# A nanobody against an Actinomycetota acyl-CoA thioester hydrolase

The starting design was a 122-residue nanobody with no reliably modelled position on its target, an acyl-CoA thioester hydrolase from Actinomycetota. All structures and binding outcomes here were computed rather than measured.

Target: MSVFVHRLRVRYSECDQQGVVFNGHYLFYYDNALTELWRDRISPYQEMVGRGFDVVVAEATLRYRSAARFDEVLDISMPVAHLGNTSLIIRPEYRVGERLVADGEMRHVFVDSSTLVPKPMPDDIRSALSGAA

Starting design: QVQLQESGGGSVQPGGSLTLSCAASGYTGSPLWMGWFRQAPGKENEGVAAIWDSIGMITYADSVKGRFTISRDNAKDTVYLRMNSLKPEDTAIYYCASLYVDEEDDDDTLYWGQGTQVTVSS

The two are predicted to dock like this:
Amino acid sequence: MSVFVHRLRVRYSECDQQGVVFNGHYLFYYDNALTELWRDRISPYQEMVGRGFDVVVAEATLRYRSAARFDEVLDISMPVAHLGNTSLIIRPEYRVGERLVADGEMRHVFVDSSTLVPKPMPDDIRSALSGAA
Amino acid sequence: QVQLQESGGGSVQPGGSLTLSCAASGYTGSPLWMGWFRQAPGKENEGVAAIWDSIGMITYADSVKGRFTISRDNAKDTVYLRMNSLKPEDTAIYYCASLYVDEEDDDDTLYWGQGTQVTVSS
Repeated sequence: MSVFVHRLRVRYSECDQQGVVFNGHYLFYYDNALTELWRDRISPYQEMVGRGFDVVVAEATLRYRSAARFDEVLDISMPVAHLGNTSLIIRPEYRVGERLVADGEMRHVFVDSSTLVPKPMPDDIRSALSGAA
Repeated sequence: QVQLQESGGGSVQPGGSLTLSCAASGYTGSPLWMGWFRQAPGKENEGVAAIWDSIGMITYADSVKGRFTISRDNAKDTVYLRMNSLKPEDTAIYYCASLYVDEEDDDDTLYWGQGTQVTVSS
């Protein structure tokens, strides 16, 4: 099973005056990538919320290696690094072609959608994320 | 391994105040999440208040919003629950819980305290 990759084109509004993506946008790109990973490999995100589950990003680390610029195509690979009892760790890589722009480590915790209390990852979601690896 | 110890429980008249403390030991890092739960006699365990450390988010159950305040000491083995305007329906055993990362397998573990009794007598 191939690693999920989300592709986007950098928009003018995402860049500073030098034409370089503001660092904070990489978290917004990640959020979009995660939403599309969910849709592709699991279900539309809101379906999970309707089942009483949600996902919180408890820790996020990004390392910036090079710039992404206006109109470049950014590929965000989403390899699953760890499936824990309540946690999911993804180590995204952001690339323009072969150029590594950024990489990170994102720790997610499954929670009850109404109380936000941590609870175990549902078995069907665990299986989908394991099978997608 | 993490051990959690609640304190500060007791009896109080309606409208009174109490502050609960939860001291953590046996781990040197910060928790990802800390929260307070309560269980009244014959009822299910109910989440009361929580802090998500990394994102600074604080949540409260609707039944306690505006009356209870959760906070954390910056030096950091301790979370507090300040309870004001207490009502008889707040009578319960209060438990703290914390979610910690297990360094050896990069997983997280939810730890529970022993509980402390709060009684609000009318």

Numbering runs sequentially along each chain, without an antibody scheme. Residues belong to the binder unless assigned to the target.

## The CDR1 and CDR3 loops

Round 1 put tyrosine in place of both Asp107 and Asp108, CDR3 residues with no defined contacts. Following these substitutions, the binder was predicted to bind more weakly. Neither version docked reliably, so the comparison was uncertain and contacts could not explain it.

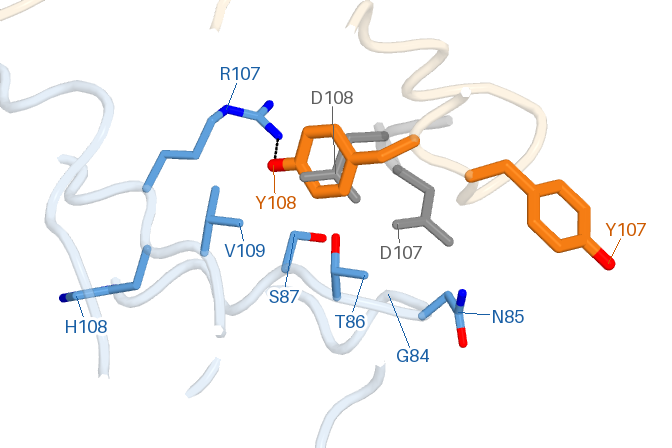
Tyrosine in place of Asp107 and Asp108 near target Gly84 to Ser87 and Arg107 to Val109, with old side chains gray, new ones orange and target residues blue. Throughout, dashed lines are the polar contacts of just the one model drawn; only those that persist from model to model count as bonds in the text.

Round 2 tried lysine in place of Ser30 in CDR1 and methionine in place of Leu110 in CDR3, neither previously having defined contacts. The changes greatly increased predicted affinity, and both were kept. The binder now docked, with Lys30 forming a salt bridge to target Glu59 and Met110 resting against target Pro118. Charge pairing and flexible nonpolar packing may both have helped.

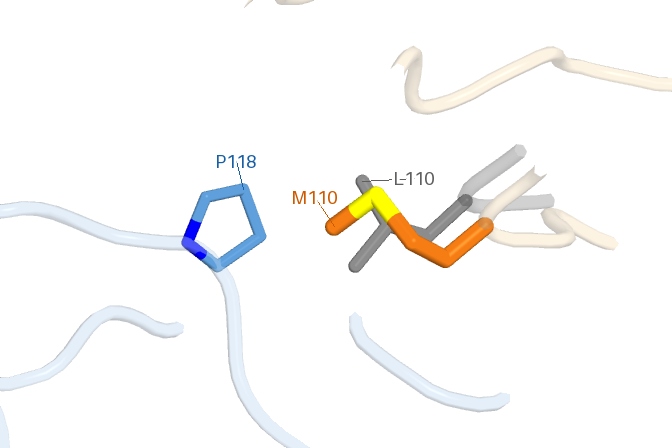
Methionine in place of Leu110, beside target Pro118.

## The target's strands and adjoining loop

Round 3 put threonine in place of Trp52 and glutamate in place of Asp108. Trp52, in CDR2, had covered target Val56, Val109, Val111 and Pro118, while Asp108 had hydrogen-bonded to the backbone of target Asn85, Thr86 and Ser87 and to the latter two side chains. In this model, the pair left the binder far worse at binding. Reliable docking disappeared. Threonine was probably too small for the hydrophobic patch, and glutamate may have overreached the loop.

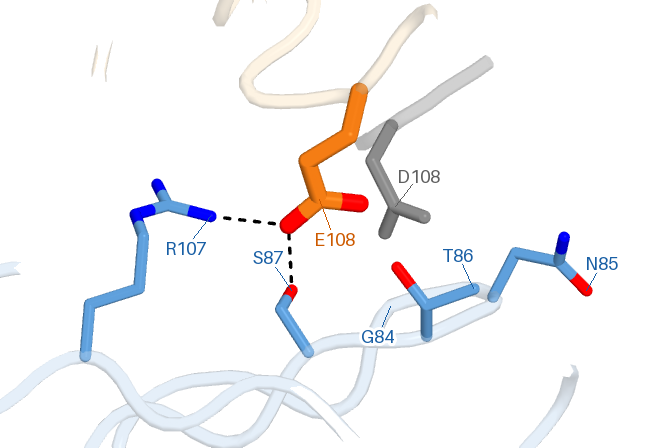
Glutamate in place of Asp108, with target Gly84 to Ser87 and Arg107.

Round 4 introduced tyrosine in place of Val101, which lay against target Arg107, and leucine in place of Asp106, which formed a salt bridge with that arginine and touched target His82 and Ile89. Carrying these CDR3 substitutions, the modelled complex appeared much less stable than the best design so far. No dependable pose remained. Leucine could not offer a polar partner to the arginine, and tyrosine may have crowded it.

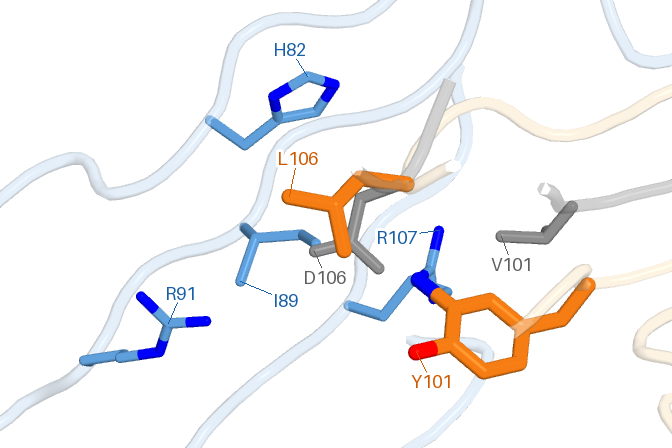
Leucine in place of Asp106 and tyrosine in place of Val101, with target His82, Ile89, Arg91 and Arg107.

Round 5 tested isoleucine in place of Leu32, a CDR1 contact with target Arg107, and tyrosine in place of Asp107, which hydrogen-bonded to target His82. Predicted binding was then much weaker, and the docking became uncertain. Altered branching or the bulky ring could have disturbed the fit.

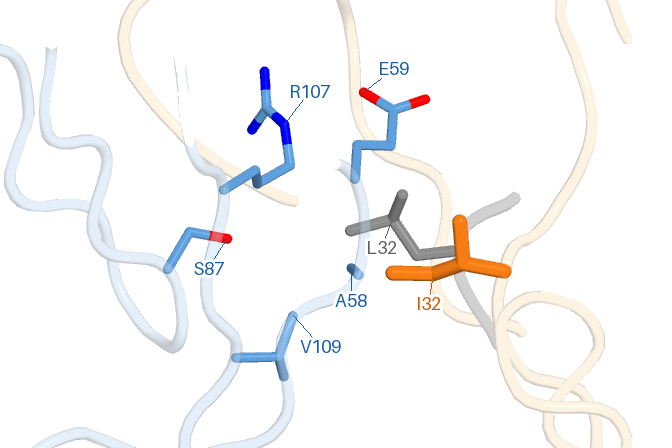
Isoleucine in place of Leu32, with target Ala58, Glu59, Arg107 and Val109.

Round 6 put phenylalanine in place of Trp52 on the target's valine patch and lysine in place of Asp108 at its loop. Together they sharply decreased computed affinity, and the pose was lost. Lysine presumably could not accept the loop's hydrogen bonds, which left the smaller ring's own effect unclear.

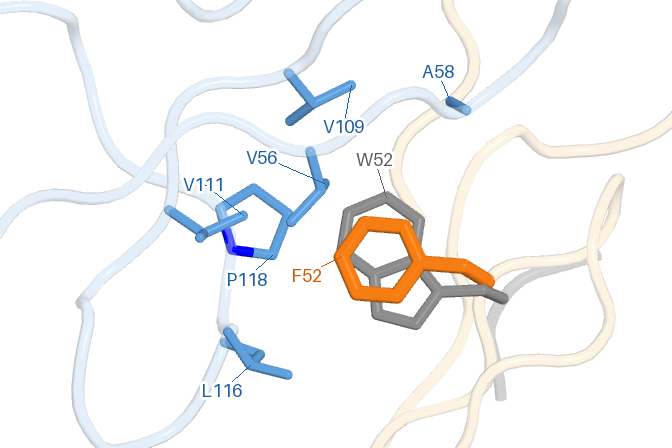
Phenylalanine in place of Trp52, with target Val56, Val109, Val111 and Pro118.

Round 7 combined tyrosine in place of Leu32, against target Arg107, with leucine in place of Trp52, over the target's valines. The model rated this binder far worse at binding and could not place it reliably. Leucine probably covered too little surface, though tyrosine's bulk may also have interfered.

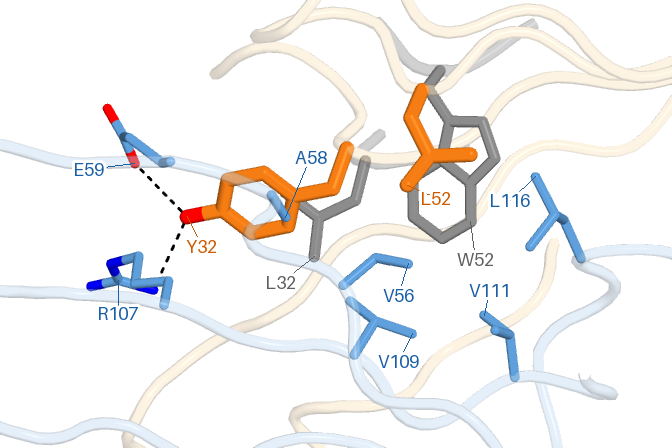
Leucine in place of Trp52 and tyrosine in place of Leu32, with target Val56, Arg107, Val109 and Val111.

## CDR3 from target Pro118 to His82

Round 8 placed two substitutions in CDR3: phenylalanine in place of Leu99, which touched target Val109 and Pro118, and threonine in place of Asp105, which grazed target His82. The predicted complex appeared more stable than the best design so far and replaced it. Phe99 kept leucine's contacts and also reached target Thr86, while Thr105 remained peripheral. Trp52 gained a hydrogen bond to the backbone of target Leu116 and Asp108 reached target Gly84, although Leu32, Trp52 and Thr59 each lost some packing. Fuller coverage by the new ring was a plausible cause.

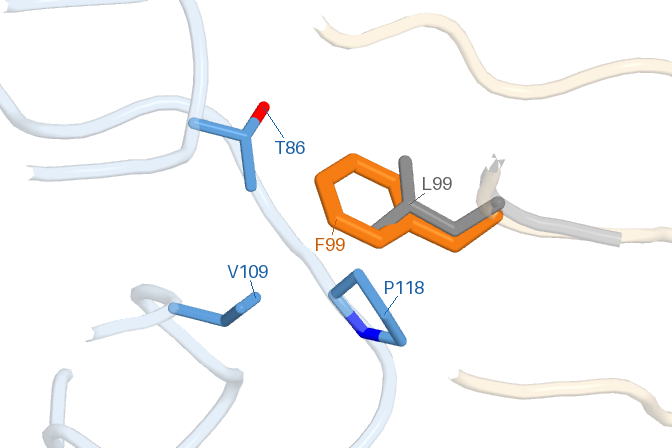
Phenylalanine in place of Leu99, with target Thr86, Val109 and Pro118.

Round 9 tried leucine in place of Phe99, which spanned target Thr86, Val109 and Pro118, and serine in place of the loop-binding Asp108. Following this, the binder was expected to bind far more weakly. Its pose dissolved. Because Leu99 had supported docking earlier, losing the carboxylate was the likelier cause.

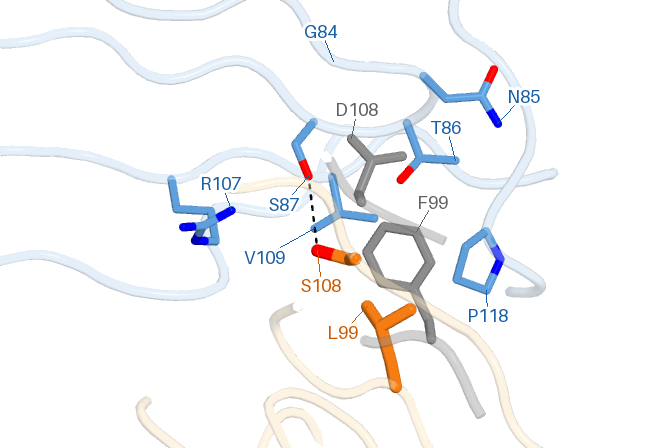
Serine in place of Asp108 and leucine in place of Phe99, with target Gly84 to Ser87, Val109 and Pro118.

Round 10 put aspartate in place of Trp52, then on target Val109, Val111, Leu116 and Pro118, and asparagine in place of Asp107, now only brushing target His82. The changes greatly lowered predicted affinity, leaving no settled pose. A small, charged side chain probably suited the nonpolar patch poorly.

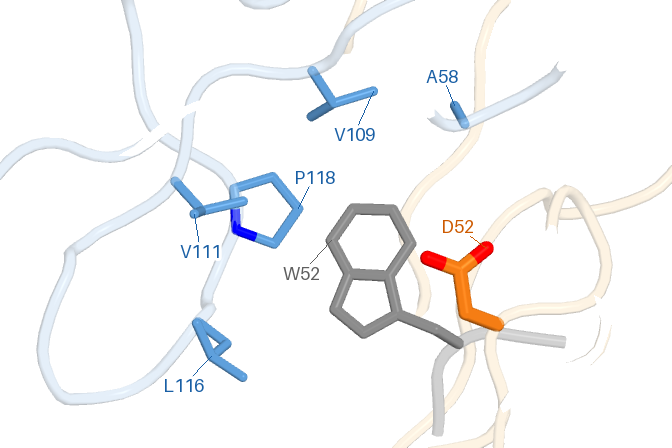
Aspartate in place of Trp52, with target Val109, Val111, Leu116 and Pro118.

Round 11 tested threonine in place of Ile55, a CDR2 residue skimming target Val56 and Val57, and asparagine in place of Asp106. That aspartate paired with target Arg107, touched target His82 and Ile89, and made a backbone hydrogen bond with the histidine. In this model the binder became better at binding, and both substitutions were carried forward. Asn106 kept those contacts but met the arginine through a hydrogen bond, suggesting that shape and polarity mattered more than charge. Thr55 made no lasting contact, and Trp52 traded its bond to target Leu116 for packing on target Val56. These shifts did not clearly explain the gain.

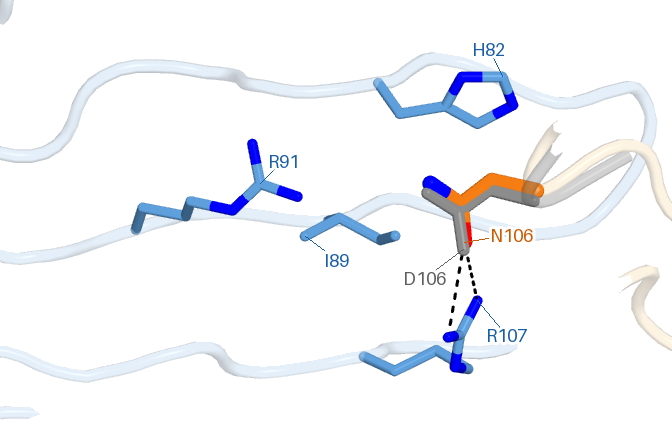
Asparagine in place of Asp106, with target His82, Ile89, Arg91 and Arg107.

Round 12 introduced lysine in place of Thr105, at the edge of target His82, and threonine in place of Asn106, which bridged target His82, Ile89 and Arg107. The computed complex appeared far less stable than the best design so far. Lys105 found no steady partner and Thr106 only grazed target His82 and Gly84, although Leu32 reached target Ala58. Threonine probably lacked the reach to engage the arginine.

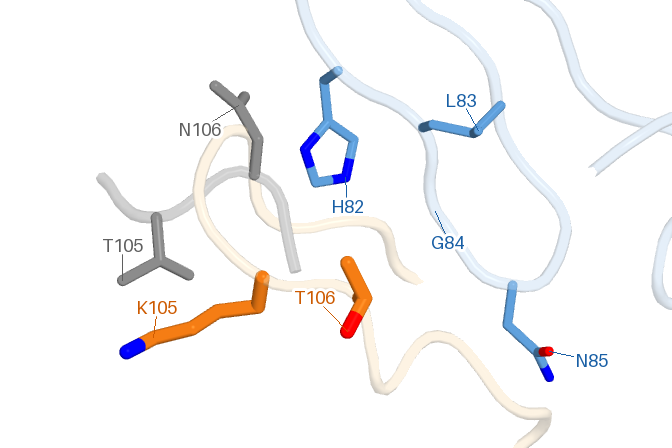
Threonine in place of Asn106 and lysine in place of Thr105, near target His82 to Asn85, with the old binder laid onto the new pose.

## The rim and center of the interface

Round 13 put glycine in place of Thr28 and aspartate in place of Met34, CDR1 residues without steady target contacts. The binder was then predicted to bind more strongly, and both were retained. Neither new residue engaged the target, so contacts did not explain the result.

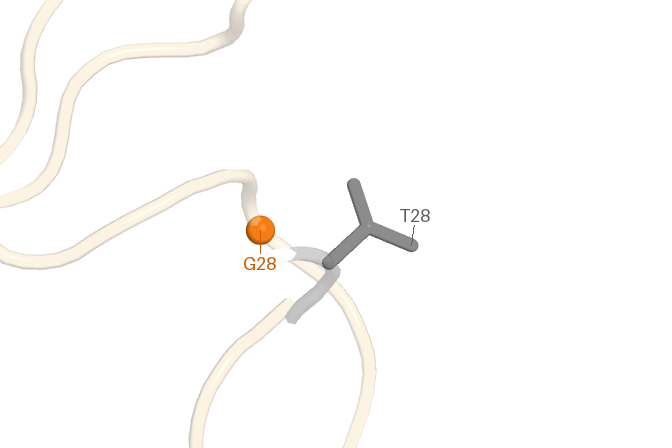
Glycine in place of Thr28, with the old binder laid onto the new pose and no target residue close enough to draw.

Round 14 tried valine in place of Trp52, on the target's valines and Pro118, and serine in place of Asp107, brushing target His82. Modelled affinity fell steeply. Val52 touched only target Val56, and Ser107 had no steady contact. Trp33 and Leu32 gained contacts, but Lys30 lost its salt bridge and Asp108 some packing. Removing the large ring probably let the binder shift.

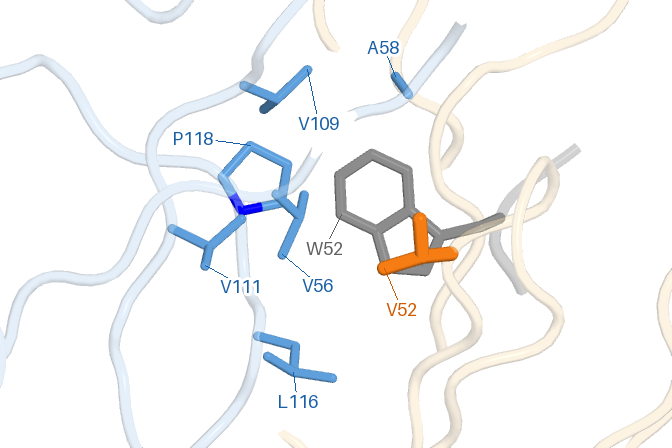
Valine in place of Trp52, with target Val56, Val109, Val111 and Pro118.

Round 15 combined asparagine in place of Asp107, at the fringe of target His82, with leucine in place of Met110, against target Pro118. In the model, this left the binder worse at binding. Asn107 still brushed the histidine, while Leu110 only just reached the proline, suggesting that methionine's length was useful.

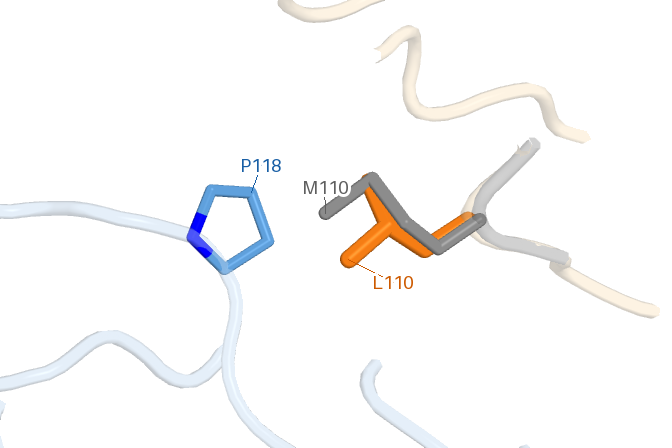
Leucine in place of Met110, beside target Pro118.

Round 16 put serine in place of Thr59, a CDR2 residue grazing target Leu116, and glycine in place of Asp108, hydrogen-bonded into the target's loop. The predicted complex appeared much less stable than the best design so far. Ser59 skimmed target Thr115, and Gly108 made only faint contact with target Thr86 and Ser87. Trp33, Trp52 and Met57 gained contacts with target Leu116, but the Lys30 salt bridge broke. Losing the loop's hydrogen bonds likely dominated.

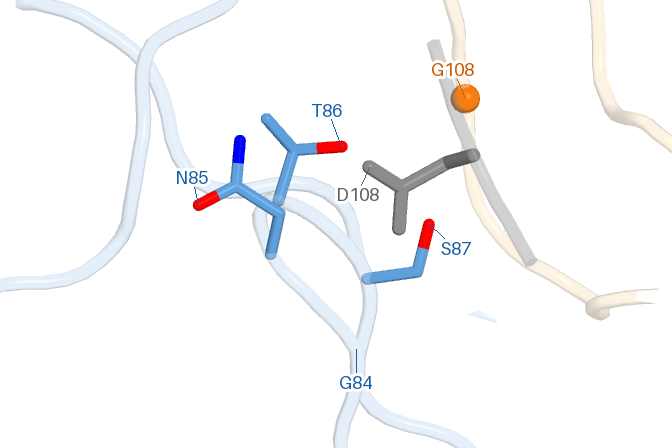
Glycine in place of Asp108, with target Gly84 to Ser87.

Round 17 tested proline in place of Leu32, lightly touching target Ala58, Glu59, Arg107 and Val109, and lysine in place of Asn106, which met target His82, Ile89 and Arg107. Predicted binding became far weaker, with no trustworthy pose. Lysine may have repelled the arginine, and proline may have distorted CDR1.

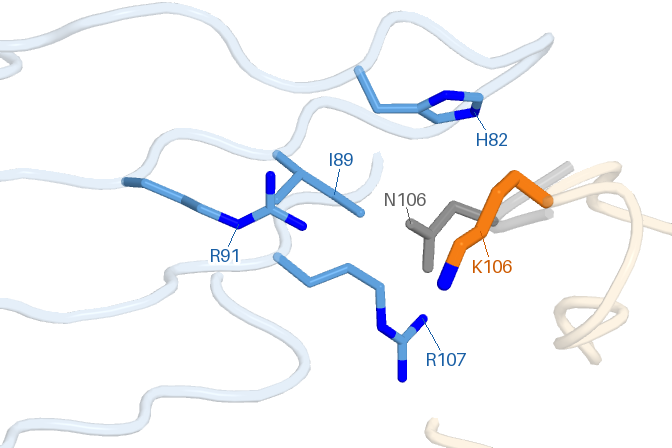
Lysine in place of Asn106, with target His82, Ile89, Arg91 and Arg107.

## The whole interface

The best design overall came from round 13. It carried Gly28, Lys30, Asp34, Thr55, Phe99, Thr105, Asn106 and Met110, docked with confidence, and was predicted to bind far better than the start.

Final design: QVQLQESGGGSVQPGGSLTLSCAASGYGGKPLWDGWFRQAPGKENEGVAAIWDSTGMITYADSVKGRFTISRDNAKDTVYLRMNSLKPEDTAIYYCASFYVDEETNDDTMYWGQGTQVTVSS

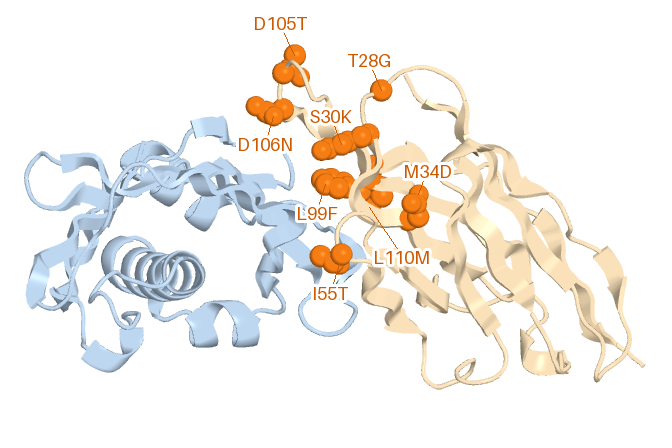
The final complex, with the target pale blue, the binder pale orange and side chains that differ from the start as orange spheres.

Because substitutions came in pairs, individual preferences remained inferences. The predictions favored broad nonpolar coverage of the target's Val56, Val109, Val111 and Pro118, supplied by Trp52, Phe99 and Met110, with Trp33 and framework Phe37 adjoining at target Val117. Around this patch they favored aspartate at 108 for the target's Asn85 to Ser87 loop, a short polar residue such as asparagine at 106 beside target Arg107, and lysine at 30 opposite target Glu59. Val101 against target Arg107 and a hydrogen bond from Ser54 to the backbone of target Ala58 completed the interface.

The predictions argued against shrinking Trp52, replacing Asp108, or putting nonpolar, branched or positive side chains at 106. Designs altering Leu32 or Asp107 also fared worse, though the accompanying substitutions may have been responsible.